Nanobody substitutions against a Clostridium FeoC-like transcriptional regulator

The surface covered by the nanobody on this FeoC-like transcriptional regulator from Clostridium spanned two helices, the loop between them and neighbouring strands bearing acidic side chains. Nothing was measured in a lab: every structure and every outcome was a computed prediction.

Target sequence: MLKKVLLFIKENGIFSDKGISEGLNLSLDLVKELKAQLIRMGYLEKDIEEKCKCSCAGCSKGCSGSIKNFTTWKITNKGLSLIK

Starting nanobody: QVQLVESGGGLVQAGGSLRLSCAASGYTSSIVAMGWFRQAPGKEREGVAAMSIRTGFPLYADSVKGRFTISRDKGKNTVYLQMDSLKPEDTATYYCAANTLSEEGRYRIQWGQGTQVTVSS

Backbone model:
Amino acid sequence: MLKKVLLFIKENGIFSDKGISEGLNLSLDLVKELKAQLIRMGYLEKDIEEKCKCSCAGCSKGCSGSIKNFTTWKITNKGLSLIK
Amino acid sequence: QVQLVESGGGLVQAGGSLRLSCAASGYTSSIVAMGWFRQAPGKEREGVAAMSIRTGFPLYADSVKGRFTISRDKGKNTVYLQMDSLKPEDTATYYCAANTLSEEGRYRIQWGQGTQVTVSS
């Protein structure tokens, strides 16, 4: 099941719980658990585009710059090997 | 390295229709999904519709399901959003977005400049 979820994400570029639930015909709760397992096992990881500008008061002010606008994702090399 | 150009926004009366277009150029082979987000003043940007480029799988926000249709142009990296039965609450800036996948497995969202849709009552 983990392999199916990871493959769906890679093929469709859809990370939302709703999208995976509809595409694989799985409950939302199951999708949330499977994504959590993919992260815990090192197949999928959260990637934040903010670059951590660290505008620490220094270079501009708080390090929270303009981060957080959205979360992006990375399929790790371990994850890519699983679905090969 | 992907550029997105939206068009088709405008002013329309409630109950009317508009069709948005978004053309992608550049390194388009990296695009795995395209879609539309919208943002009204003072609100967070929210997803409206998305489509897998490889499979055609569509996804819609519940608030627009049945009224909006996402489609794509075969042979080009262009997606469309047909917006029917428009309501004043659909008023927002609509942004095209493309989810791109690098060889390293990283996904990045590329954004268009936005097009204004205003629905008058």

Numbering is sequential along each chain and follows no antibody scheme. Initially, the binder's CDR2 lay over target Asn12, Ile14 and the helix carrying Lys18 and Glu22. CDR1 touched target Gly13, and CDR3 paired with the target's backbone around Trp73.

1. For R54K, the model expected binding to hold. In CDR2, Arg54 had only grazed target Glu11, whereas lysine formed a salt bridge with it. Elsewhere, binder Ile109 lost its packing against target Phe70. The new charge pair brought no net gain, and the starting design was kept.

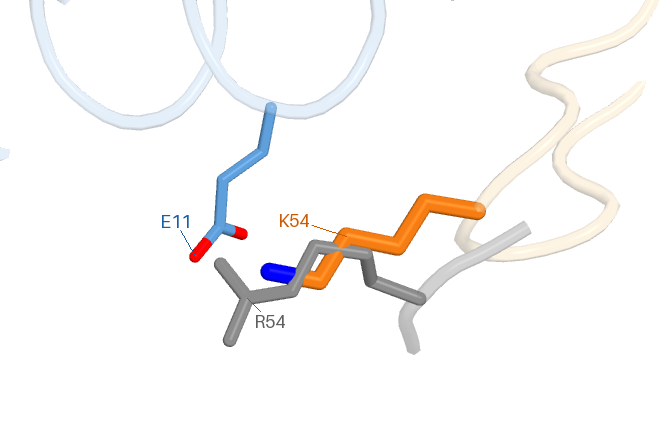
R54K beside target Glu11, with the old side chain in gray, the new one in orange and target residues in blue. Here and below, any dashes link polar atoms that lie close in one sampled model; the discussion ignores those that don't recur across predictions.

2. The S52N+R54N variant was predicted to be a worse binder than the best design so far. In CDR2, Ser52 had hydrogen-bonded to and rested against target Asn12, with binder Arg54 near target Glu11. The variant could not be placed reliably, and neither substitution could be singled out. Both were dropped.

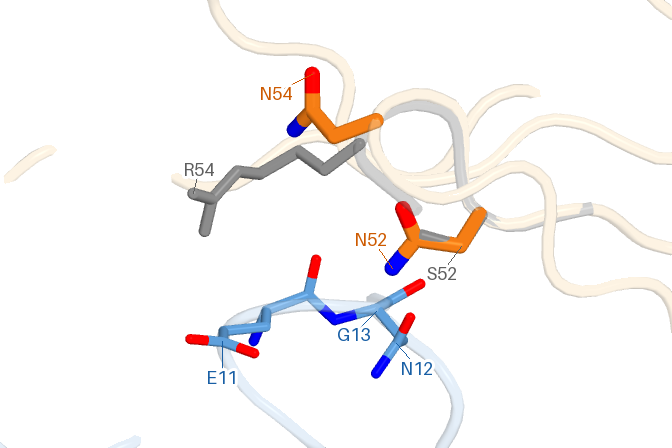
S52N+R54N laid onto the earlier design's pose, with target Glu11, Asn12 and Gly13.

3. I109V versus the best design so far: predicted equivalent. Ile109 in CDR3 had leaned on target Phe70, while the shorter valine made no lasting contact. That hydrophobic contact therefore seemed to contribute little. The substitution was not kept.

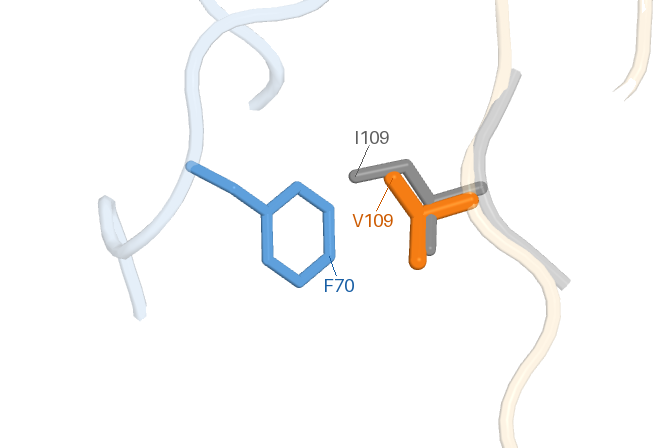
I109V beside target Phe70.

4. Predicted binding with L59F+I109E improved greatly. In CDR2, Leu59 had touched target Lys18 and Gly19, and phenylalanine extended this to Ile14, Ser16 and Glu22. Binder Glu109 gave up target Phe70 and found no steady partner, while the hydrogen bond from binder Ser52 moved to the backbone of target Asn12. A broad ring covering the helix near a glycine was a plausible source of the gain, although neither substitution was tested alone. Both were carried forward.

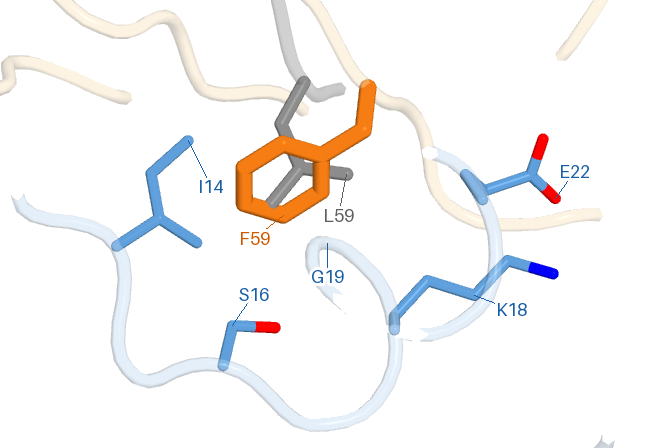
L59F among target Ile14, Ser16, Lys18, Gly19 and Glu22.

5. For G105L, the model expected binding to fall. Gly105 in CDR3 had by then only skimmed target Trp73, Lys74 and Ile75. Leucine made a backbone hydrogen bond with target Ile75 and reached Leu80, but binder Arg106 lost its bonds to target Glu45 and Thr72, and binder Arg108 shifted from target Thr72 to Phe70. Replacing a flexible glycine may have displaced its neighbours. Glycine stayed.

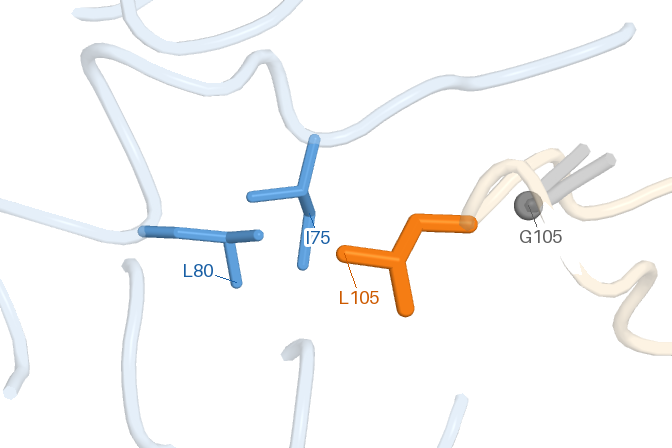
G105L with target Ile75 and Leu80.

6. The F59Y+R108Y variant was modelled as a far worse binder than the best design so far. Binder Phe59 had covered the patch around target Gly19, and Arg108 in CDR3 had formed a salt bridge with target Glu49 while lying against Thr72. Tyrosine could not supply that charge, but no dependable complex emerged to show what had happened. The pair was discarded.

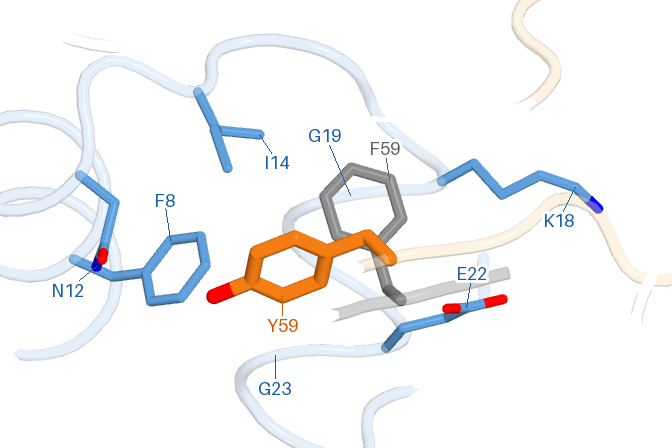
F59Y with target residues including Ile14, Lys18, Gly19 and Glu22.

7. S52N versus the best design so far: predicted far worse. Binder Ser52 had sat against target Asn12 and hydrogen-bonded to its backbone. With asparagine, the binder's placement became uncertain, suggesting little room there for a larger polar group. Serine was retained.

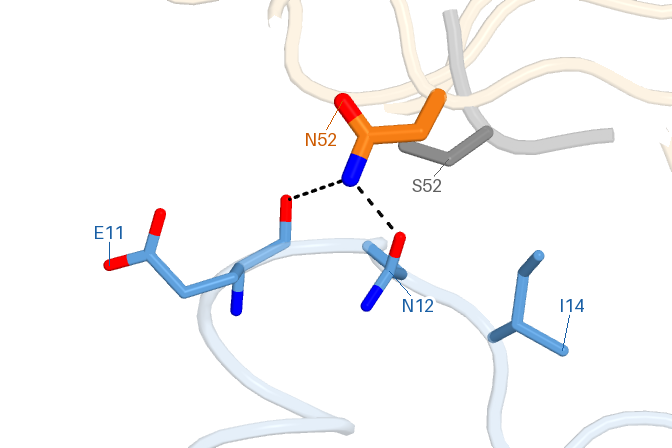
S52N near target Glu11, Asn12 and Ile14.

8. Computed binding with F57R+Y107W worsened sharply. Phe57 in CDR2 had covered target Phe8, Ile14, Gly19, Glu22 and Gly23. Tyr107 in CDR3 had nestled against target Phe15 and Trp73, pairing with the latter's backbone. A charge on a largely nonpolar patch or an oversized ring could each have been responsible, and there was no trustworthy pose to distinguish them. Neither was kept.

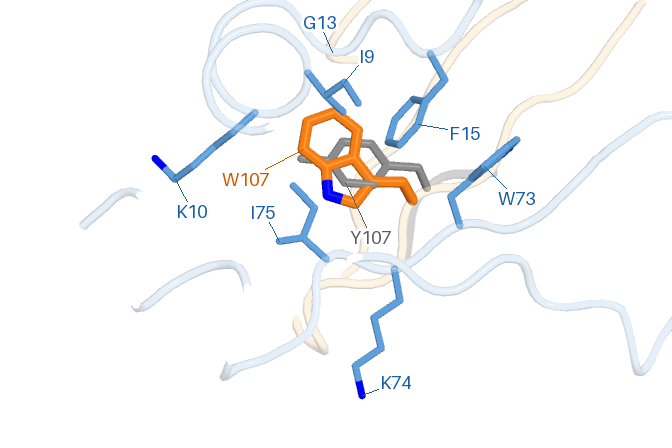
Y107W with target residues including Phe15, Trp73 and Ile75.

9. For F59Y, the model expected binding to rise. The binder's tyrosine touched the same target residues as phenylalanine had, so the contacts did not explain the gain. The result did suggest that the loss in trial 6 involved R108Y. This variant became the best design so far.

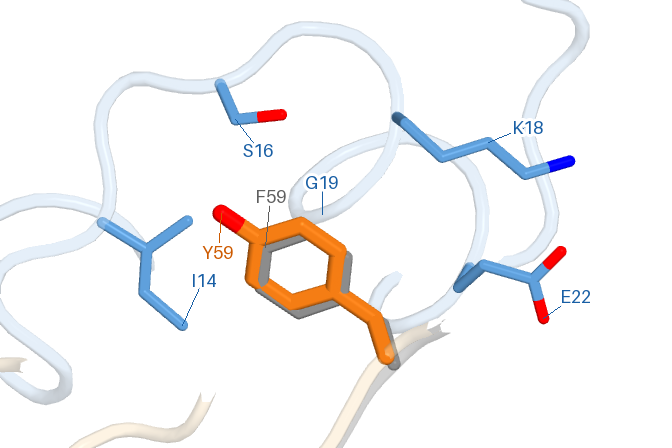
F59Y among target Ile14, Ser16, Lys18, Gly19 and Glu22.

10. The Y107F+R108S variant was predicted to be a much poorer binder than the best design so far. It removed the hydroxyl from the CDR3 ring beside target Phe15 and Trp73, along with the charge that had paired with target Glu49. The model could not settle on a complex, and the two effects remained entangled. Both substitutions were dropped.

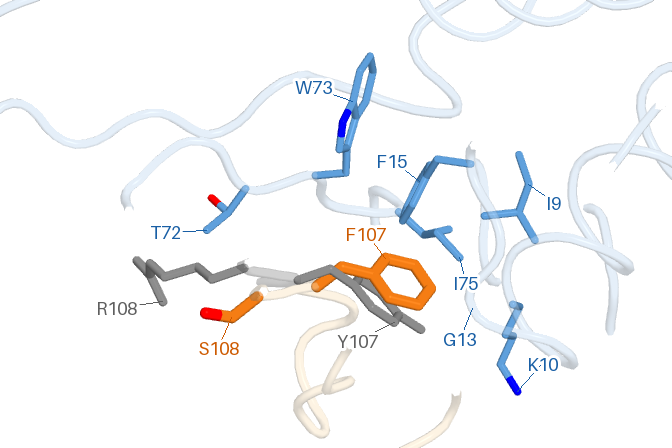
Y107F+R108S with target residues including Phe15, Thr72 and Trp73.

11. V32L+R106Y versus the best design so far: predicted far worse. In CDR1, leucine touched target Gly13 as valine had. In CDR3, Arg106 had made a salt bridge with target Glu45 and a hydrogen bond to Thr72, whereas tyrosine merely rested on target Lys74. Binder Thr55 also lost hold of target Asn12. Lost polar contacts or crowding in CDR1 may have contributed, and the pair was set aside.

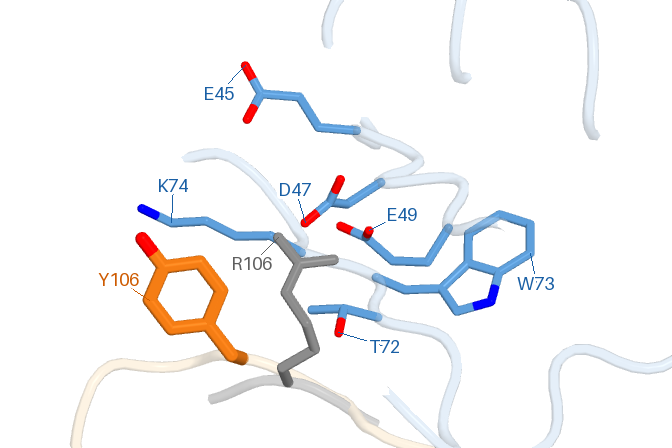
R106Y with target residues including Glu45, Thr72 and Lys74.

12. Modelled binding with A33F+Y59W worsened greatly. Ala33 in CDR1 had brushed target Asn12 and Gly13, while binder Tyr59 already spanned its helical patch. Either enlargement might have crowded the interface, but the resulting structure was too uncertain to tell. Neither was carried forward.

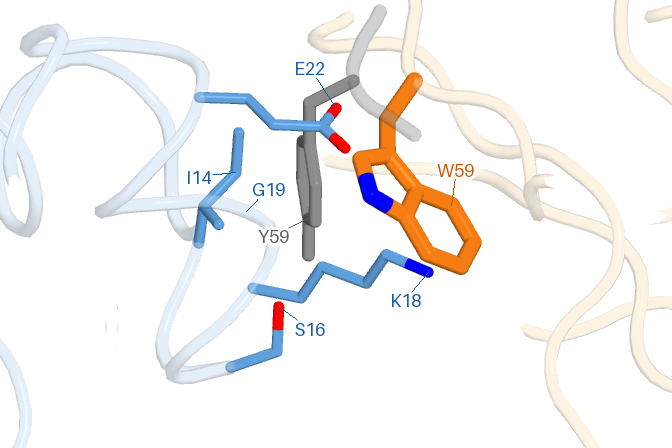
Y59W among target Ile14, Ser16, Lys18, Gly19 and Glu22.

13. For Y107F, the model expected binding to fall steeply. The binder's phenylalanine kept the contacts with target Phe15 and Trp73 and added Ile9 and Ile75. Among other shifts, binder Ser52 left the backbone of target Asn12 for its side chain, and binder Thr55 and Tyr59 lost packing against target Asn12 and Glu22, respectively. The hydroxyl appeared to matter, although the local contacts did not show why. Tyrosine stayed.

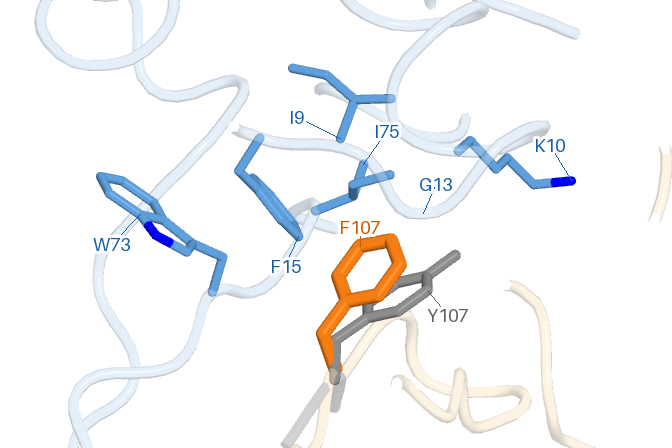
Y107F with target residues including Ile9, Phe15, Trp73 and Ile75.

14. The S52T+E109D variant was computed to be a far worse binder than the best design so far. Binder Ser52 had fitted against target Asn12 and Ile14, while binder Glu109 had no stable partner. No reliable arrangement was found. Threonine's extra methyl in a snug site was the likelier cause, though it was not isolated. Both were rejected.

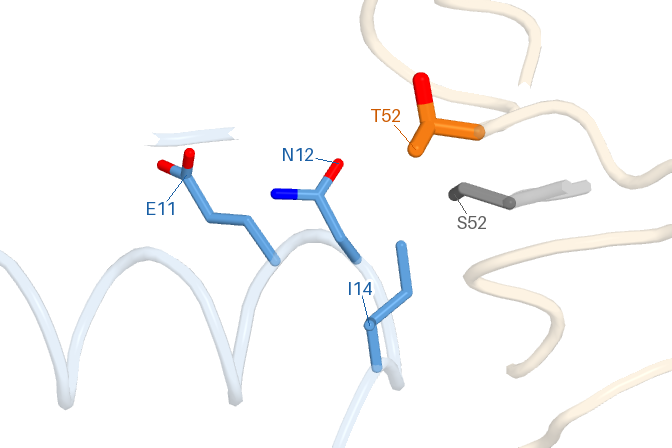
S52T near target Glu11, Asn12 and Ile14.

15. V32N versus the best design so far: predicted worse. Binder Val32 had packed against target Gly13, whereas asparagine only brushed Asn12 and Gly13. An amide may have been costly to place there without a hydrogen-bond partner. It was not kept.

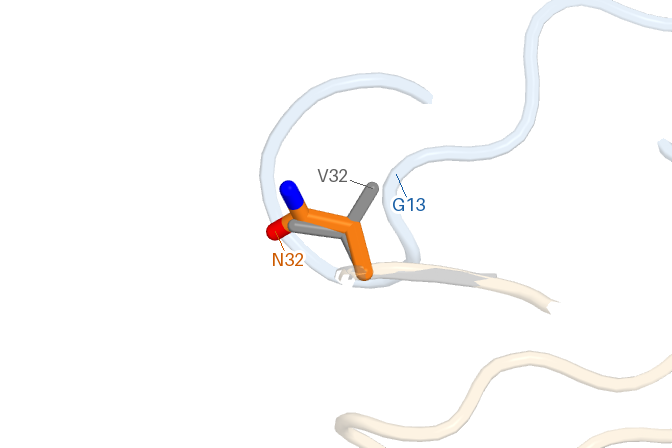
V32N beside target Gly13.

16. Predicted binding with V32A+E103R improved. Binder Ala32 made only glancing contact with target Asn12 and Gly13, so valine's packing seemed dispensable. At CDR3 position 103, neither glutamate nor arginine held a steady contact. A smaller side chain might have eased the fit, or the charge reversal might have suited the acidic strands, but the contacts established neither. Both entered the best design so far.

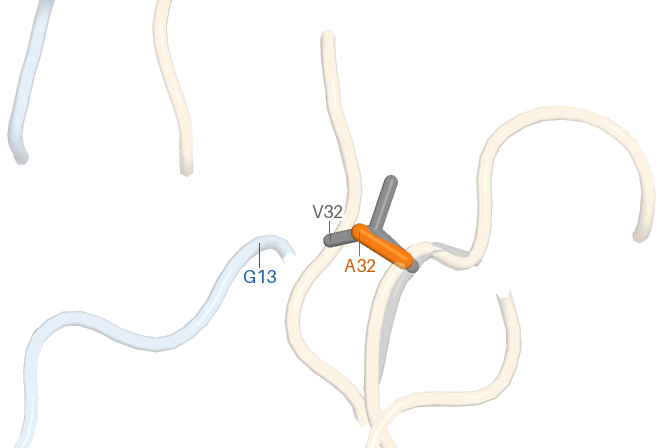
V32A beside target Gly13.

17. For A33Y+T55S, the model expected binding to fall sharply. Binder Ala33 had lain at the edge of target Asn12, Gly13 and Ile14, and Thr55 in CDR2 had touched and hydrogen-bonded to target Asn12. The variant had no well-defined placement. As in trial 12, a ring at position 33 was suspect, but again it came with another substitution. The pair was dropped.

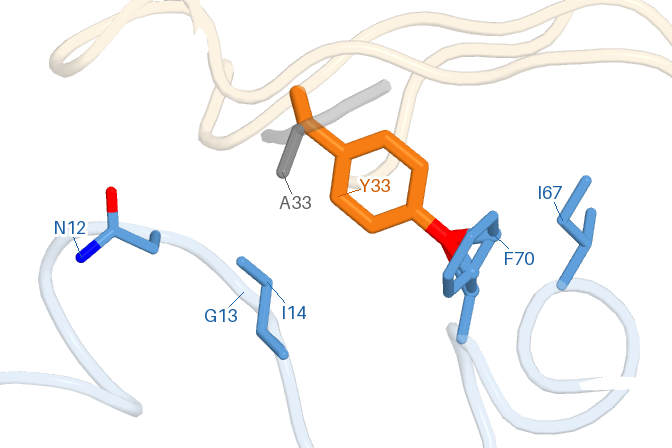
A33Y with target residues including Asn12, Gly13 and Ile14.

18. The Y59F variant was predicted to be about as good a binder as the best design so far. Both rings covered target Ile14, Ser16, Lys18, Gly19 and Glu22. The ring thus seemed the main contributor, with the hydroxyl's advantage in trial 9 uncertain or dependent on the surrounding sequence. Tyrosine was retained.

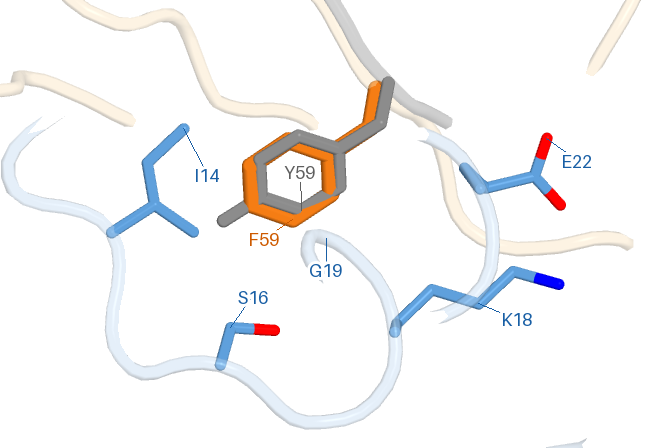
Y59F among target Ile14, Ser16, Lys18, Gly19 and Glu22.

19. Y59L+Y107F versus the best design so far: predicted far worse. Binder Leu59 reached only target Lys18 and Gly19. Binder Phe107 added packing against target Ile9, Gly13 and Ile75, but binder Ser52 and Arg54 lost their hydrogen bonds to the backbone of target Asn12 and Lys10, respectively. Y107F had already been very costly alone, so leucine's share was unclear. Neither was kept.

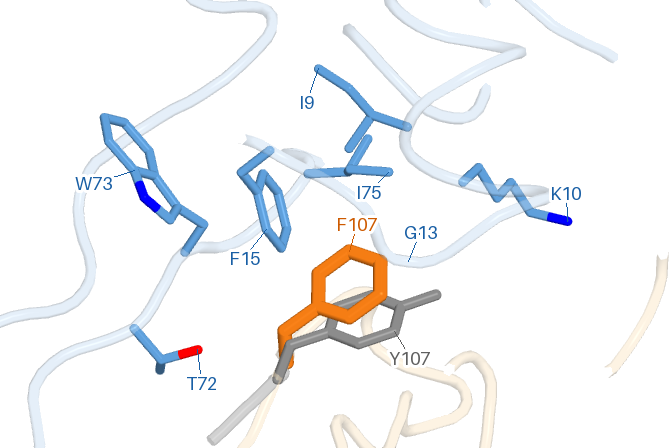
Y107F with target residues including Ile9, Gly13, Phe15, Trp73 and Ile75.

The overall best design came from trial 16. It carried V32A+L59Y+E103R+I109E relative to the start and was predicted to bind far better, with a confidently modelled interface.

Final nanobody: QVQLVESGGGLVQAGGSLRLSCAASGYTSSIAAMGWFRQAPGKEREGVAAMSIRTGFPYYADSVKGRFTISRDKGKNTVYLQMDSLKPEDTATYYCAANTLSREGRYREQWGQGTQVTVSS

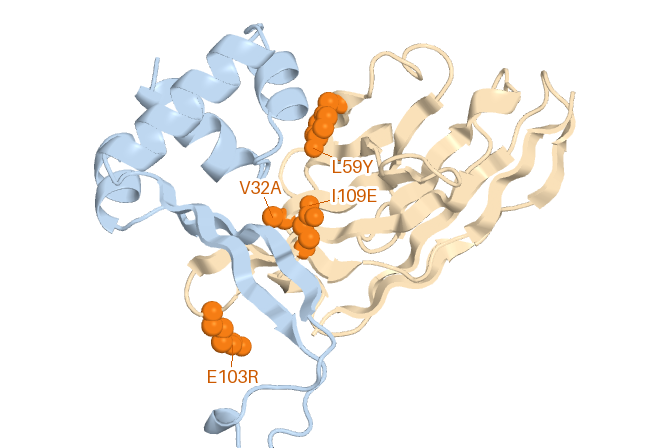
The whole final complex, with the target in pale blue, the binder in pale orange and side chains that differ from the start as orange spheres.

On the target's helices, the predictions favored aromatic cover from CDR2: binder Phe57 over target Phe8 and Ile14, and tyrosine or phenylalanine at binder position 59 over target Gly19 and its neighbours. Around target Asn12 and Gly13 they favored small side chains, with binder Ser52 and Thr55 supplying hydrogen bonds and alanines at positions 32 and 33. Binder Arg54 and Asn99 also bonded to the target's backbone, and framework Asp62 and Lys65 paired with target Lys18 and Glu22.

Along the strands, the predictions favored binder Tyr107, hydroxyl included, against target Phe15 and Trp73, flanked by binder Arg106 and Arg108 to meet target Glu45 and Glu49. Binder position 109 needed no hydrophobic contact. The clearest binder residues to avoid were asparagine at 32 or 52, leucine at 105 and phenylalanine at 107. Rings at 33, a charge at 57, tryptophan at 59 or 107 and loss of either flanking arginine also appeared unfavorable, though only in paired substitutions.